# Replacements in a nanobody against a bacterial rhodanese domain-containing protein

Target, a bacterial rhodanese domain-containing protein: MRSILDAKTPVAVVDARTAQYDDGKRISGAISLPADSSTEAIEKALPDKNQLVVTYCSNLKCPASKILSEKLIEMGYKNVLKYPDGLEGWLQAGQPAAEASKPM

Starting nanobody, numbered sequentially along the chain: QVQLQESGGGLVQAGGSLRLSCAASGSISSIGFMGWYRQAPGKQREFVAISIFGETNEAGSVKGRFTISRDNAKNTVYLQMNSLEPEDTAVYYCNVYWDGTNYWGQGTQVTVSA

All structures, and all gains, losses or ties in binding, were computed rather than measured.

## T56→A

Were the binder to take on T56→A, the predicted result would be essentially unchanged binding. This CDR2 threonine had only grazed target L81, and alanine made no lasting contact. Binder I52 lost target L81, binder E55 lost target P84, and binder N57 lost its hydrogen bond to the target V80 backbone, apparently at little cost. The starting design remained the parent.

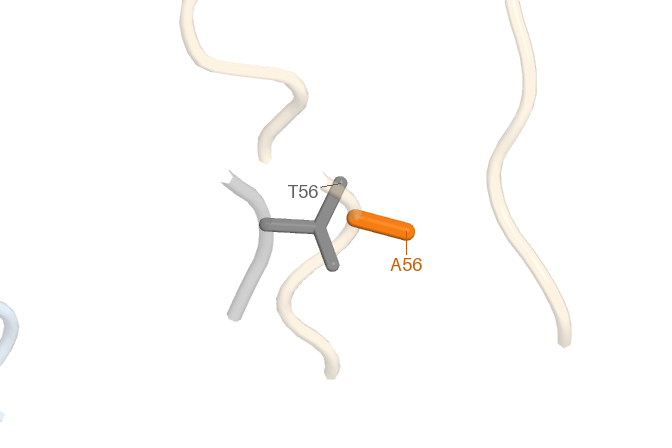
Binder T56→A, old side chain gray and new orange, with no target residue (blue in other close-ups) near enough to draw. Here and below, any dashes link polar atoms that lie close in one sampled model; the text counts only contacts that most of the models share.

## G32→M/T56→F

Following G32→M/T56→F, the complex showed impaired predicted binding. In CDR1, a backbone hydrogen bond to target Q95 gave way to methionine contact with target S28, while binder F56 reached target V54, L81, K82 and Y83. The pose shifted: among other changes, binder F33 left target W90 and binder I52 left target L81 and Y83. The added bulk may have unseated the binder, though neither replacement was isolated.

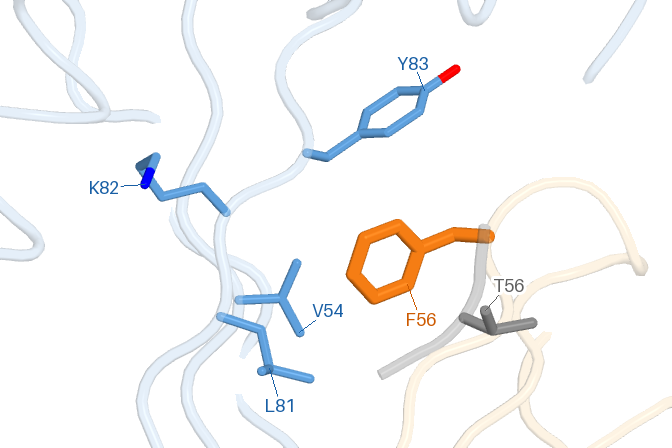
Binder T56→F by target V54, L81, K82 and Y83, with the old binder overlaid on the new pose.

## I50→L

I50→L amounted to a downgrade in predicted binding. This CDR2 side chain moved from target L52 to L81. The two isomers are similarly hydrophobic, so the position of the branch probably mattered to the fit.

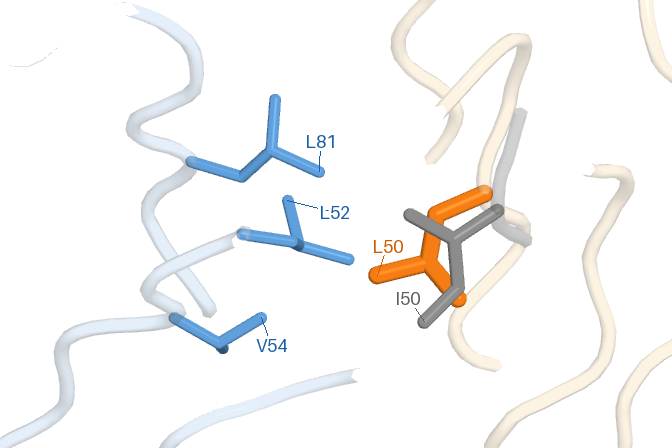
Binder I50→L near target L52, V54 and L81.

## F33→V/N102→R

Had the binder taken on F33→V/N102→R, the expected result would have been a large loss of binding. In the parent, CDR1 F33 lay against target V13, V54 and W90, and CDR3 N102 against target P10. The mutant could not be placed reliably, so its contacts offered no way to divide the loss between the smaller hydrophobe and the new charge.

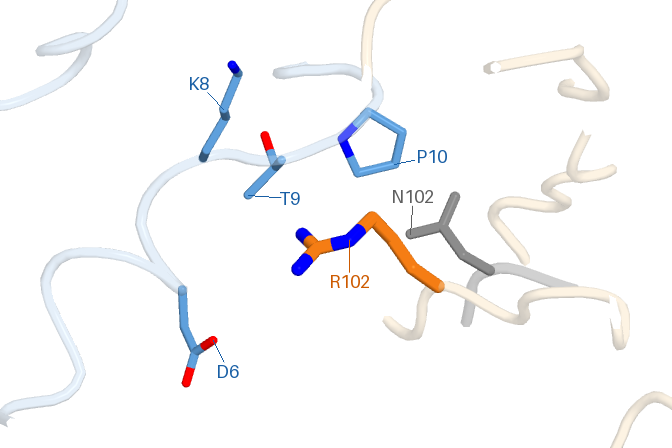
Binder N102→R with target D6, K8, T9 and P10.

## G32→E

After G32→E, the modelled complex bound less well. The CDR1 glutamate leaned on target W90 and Q95, but glycine's backbone hydrogen bond to Q95 disappeared, as it had with methionine. This suggested that a side chain here hindered the backbone's close approach.

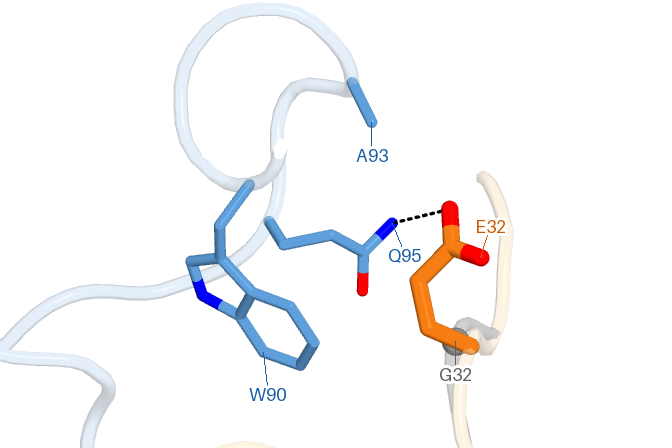
Binder G32→E beside target W90, A93 and Q95.

## F53→Y

F53→Y counted as a downgrade to computed binding. The CDR2 phenylalanine had nestled among target Y83, W90, A93 and Q95, whereas tyrosine kept only A93. Binder N57 also lost its bond to target V80. The extra hydroxyl may have been hard to accommodate in this largely nonpolar site.

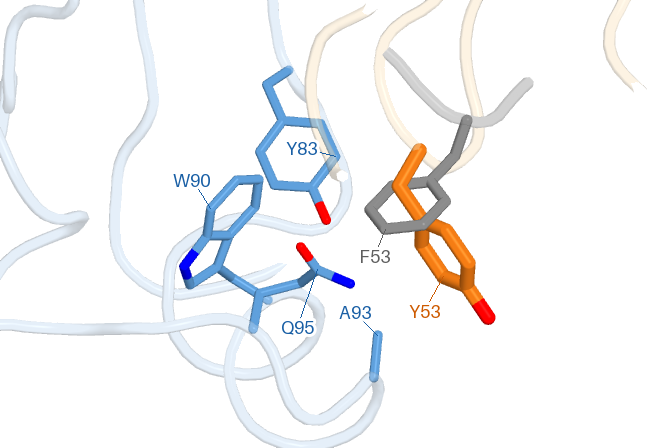
Binder F53→Y with target Y83, W90, A93 and Q95.

## F53→W/D99→E

Were the binder to carry F53→W/D99→E, a loss of binding would be expected. Of phenylalanine's target partners, tryptophan retained only Q95. In CDR3, the longer acid stayed against target P96 but no longer hydrogen-bonded to target S28. Binder I52 lost target L81, and binder N57 its bond to target V80. Either enlargement could have spoiled the fit.

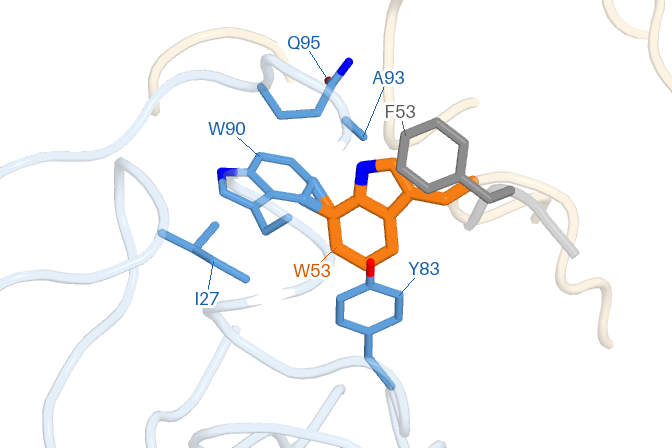
Binder F53→W among target I27, Y83, W90, A93 and Q95.

## D99→L

Following D99→L, predicted binding weakened. Leucine still met target P96, but its side chain could not hydrogen-bond to target S28. Binder G32 and N57 lost their bonds to target Q95 and V80, and binder W98 left target P96. Aspartate's short polar link may have helped position CDR3.

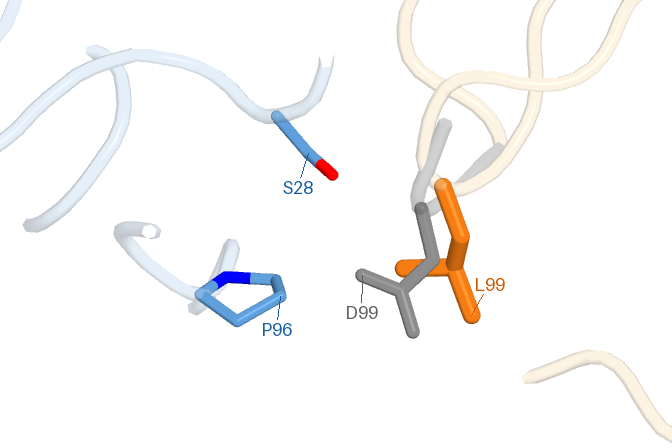
Binder D99→L next to target S28 and P96.

## E55→L

E55→L was best read as neutral for predicted binding. This CDR2 position kept target L81 and exchanged target P84 for Y83, while binder N57 lost its bond to target V80. The charge seemed dispensable. The starting design was still the parent.

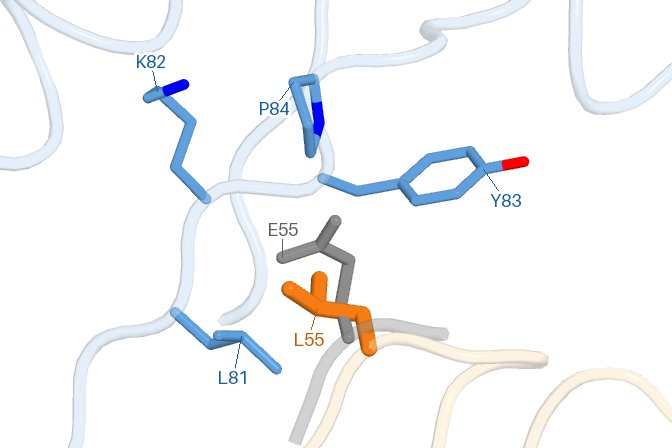
Binder E55→L alongside target L81, K82, Y83 and P84.

## S30→I

Had the binder taken on S30→I, the predicted result would have been improved binding. Both residues hydrogen-bonded to target Q95 through the CDR1 backbone, and the only contact change was the loss of binder N57's bond to target V80. The contacts did not explain the gain. This mutant became the parent.

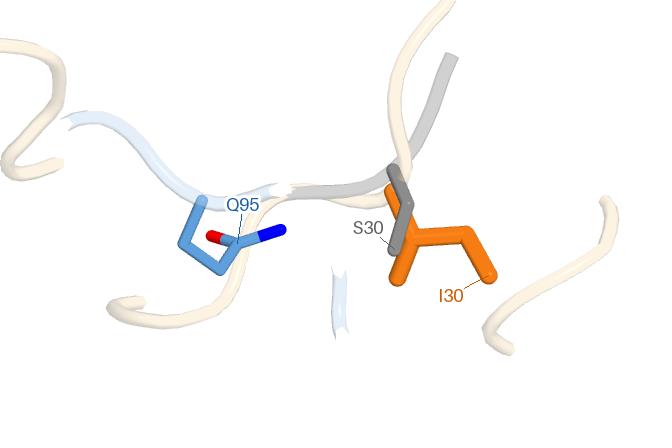
Binder S30→I near target Q95.

## I50→Y

With I50→Y, the complex showed poorer computed binding. Tyrosine kept the contact with target L52, and binder N57 regained its bond to target V80, so the contacts gave no clear cause. Together with the leucine result, this hinted at a preference for isoleucine's shape.

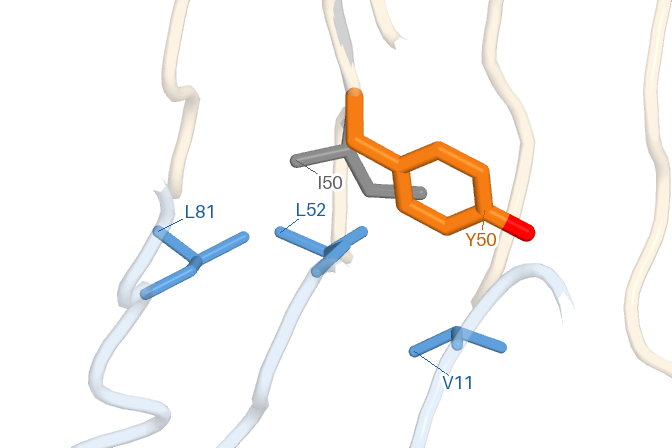
Binder I50→Y with target V11, L52 and L81.

## N57→M

N57→M amounted to an upgrade in predicted binding. In the parent, this CDR2 asparagine touched only target L81, whereas methionine lay along target N79, V80 and L81. A long, flexible, nonpolar side chain plausibly covered this stretch better than an amide whose hydrogen bond had come and gone. The parent now carried S30→I/N57→M.

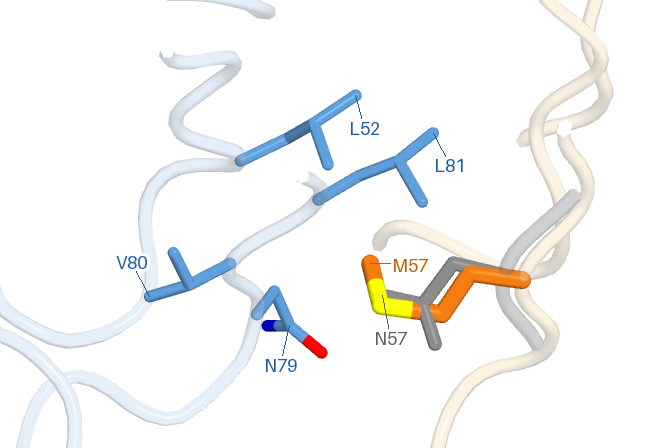
Binder N57→M beside target L52, N79, V80 and L81.

## Y97→N

Were the binder to adopt Y97→N, the computed result would be weaker binding. The CDR3 tyrosine had covered target V11 and V13 and hydrogen-bonded to the backbone of target S28 and G29. Asparagine merely brushed S28, and was probably too small and polar to cover the valines.

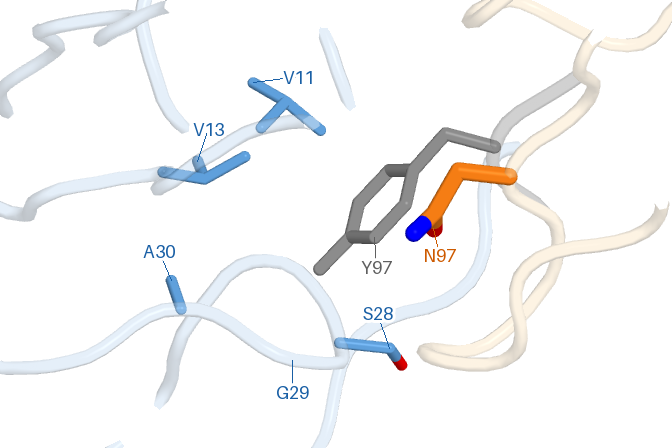
Binder Y97→N with target V11, V13, S28, G29 and A30.

## I31→M

Following I31→M, predicted binding stayed about the same. Both side chains only skimmed target Q95, suggesting that this CDR1 position lay at the rim of the interface. The replacement was not kept.

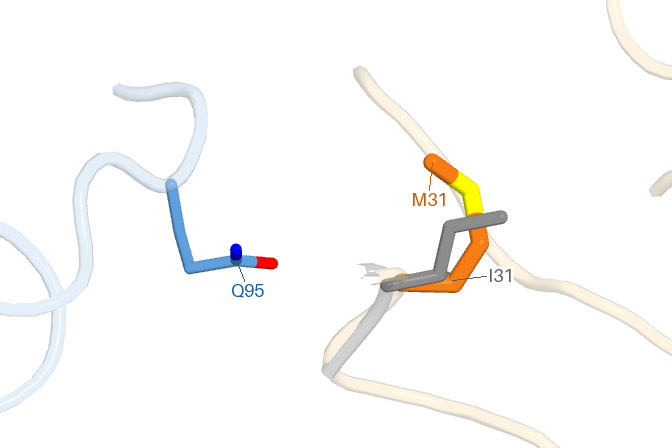
Binder I31→M close to target Q95.

## M57→V

M57→V counted as a downgrade to modelled binding. Valine held target L81 but gave up target N79 and V80. Hydrophobicity alone therefore seemed insufficient, and methionine's reach was the likelier source of its advantage.

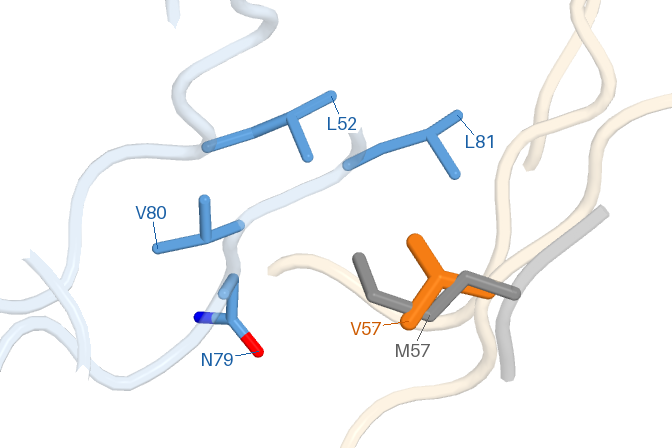
Binder M57→V near target L52, N79, V80 and L81.

## F33→I/Y97→L

Had the binder acquired F33→I/Y97→L, stronger binding would have been expected. Binder I33 kept target W90 but released V13 and V54. Binder L97 kept target V11, without tyrosine's V13 contact or hydrogen bonds. Elsewhere, binder I50 gained target V11, binder N95 gained target P10, and binder I52 left target V54 and L81 for W90. Smaller hydrophobes may have let their neighbours settle closer, though neither replacement could be credited alone. Both joined the parent.

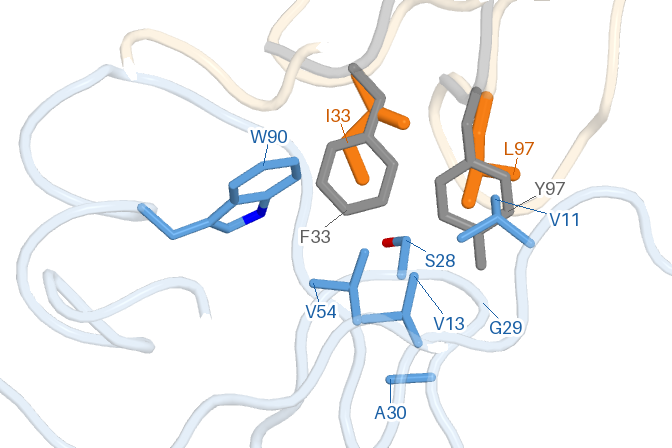
Binder F33→I/Y97→L with target V11, V13, S28, G29, A30, V54 and W90.

## I31→H/N102→V

After I31→H/N102→V, the complex showed severely impaired predicted binding. Histidine grazed target Q95 and valine rested on target P10, much like their predecessors. However, binder I30 lost its backbone bond to target Q95, and binder W98 lost contact with the same residue. That may have contributed, but did not clearly account for so large a drop or single out either replacement.

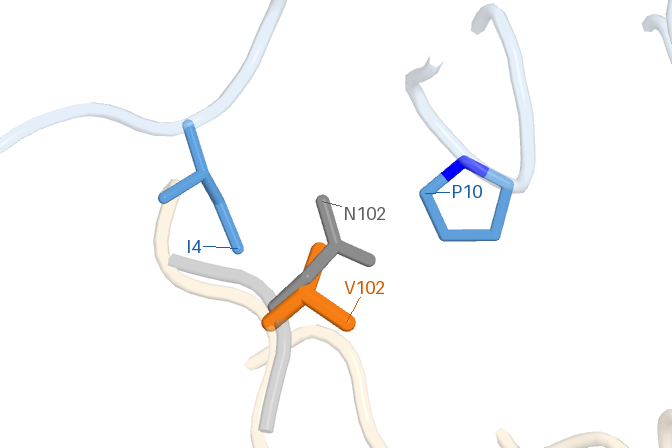
Binder N102→V beside target I4 and P10.

## S29→G/I50→Y

S29→G/I50→Y was best read as a major downgrade to predicted binding. CDR1 position 29 had no persistent target contact before or after, and tyrosine kept target V11 and L52. Binder I52 regained target L81, while binder W98 left target Q95. Tyrosine had already fared poorly alone, and glycine may have loosened the loop, but the contacts left the size of the loss unexplained.

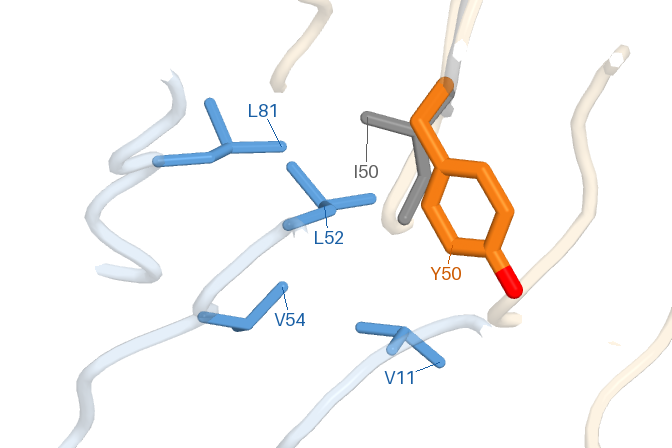
Binder I50→Y among target V11, L52, V54 and L81.

## I30→L/L97→D

Were the binder to take on I30→L/L97→D, the predicted result would be a loss of binding. Binder L30 preserved the backbone bond to target Q95, but D97 scarcely reached target V11. Framework Y37 lost its bond to the target P10 backbone, and binder W98 lost target Q95. A charge facing the valines was the likelier cause, although it was not tested alone.

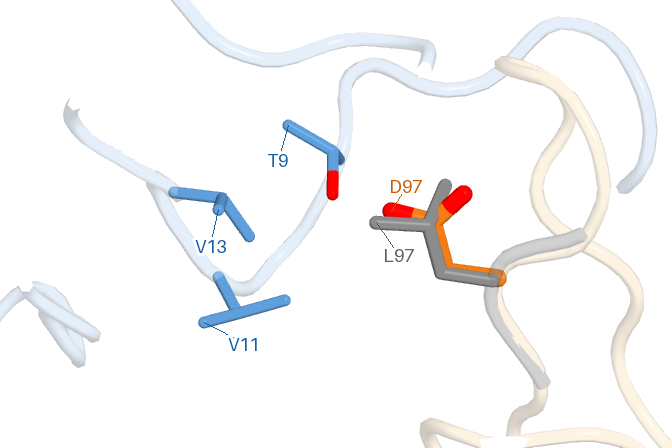
Binder L97→D near target T9, V11 and V13.

## The final design and the target's preferences

The best design carried S30→I/F33→I/N57→M/Y97→L, with a confidently modelled interface and far better predicted binding than the start.

Final sequence: QVQLQESGGGLVQAGGSLRLSCAASGSISIIGIMGWYRQAPGKQREFVAISIFGETMEAGSVKGRFTISRDNAKNTVYLQMNSLEPEDTAVYYCNVLWDGTNYWGQGTQVTVSA

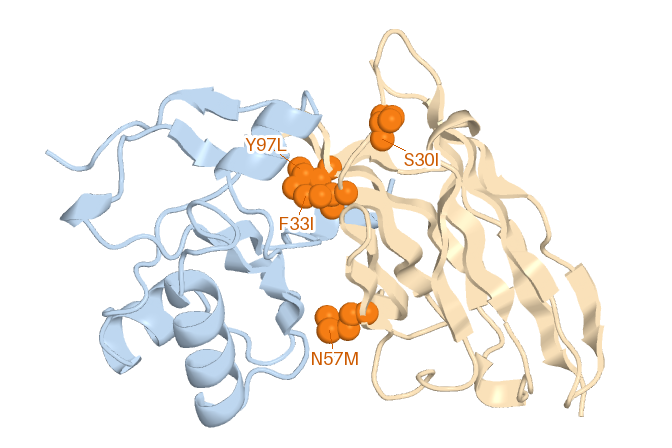
The final complex, target pale blue and binder pale orange, with side chains that differ from the start as orange spheres.

The predictions favored hydrophobic side chains of particular shapes: isoleucine at binder position 50 against target V11 and L52, phenylalanine at 53 against target Y83, W90 and A93, and a long methionine at 57 along target N79 to L81. Aliphatic I33 and L97, facing target W90 and V11, were favored as a pair. Isoleucine at binder position 30 helped for reasons the contacts did not reveal.

They also favored keeping binder G32 for its backbone bond to target Q95, and binder D99 for its bond to target S28. Framework Y37, F47 and W104 and CDR3 W98 contacted the target too, but were never varied. Binder positions 31, 55 and 56 tolerated methionine, leucine and alanine, respectively.

The models argued against long side chains at binder position 32, leucine or tyrosine at 50, larger aromatics at 53, a short side chain at 57, and small polar or acidic residues at 97. Replacements at 29 and 102 called for caution, having appeared only in double mutants with large predicted losses.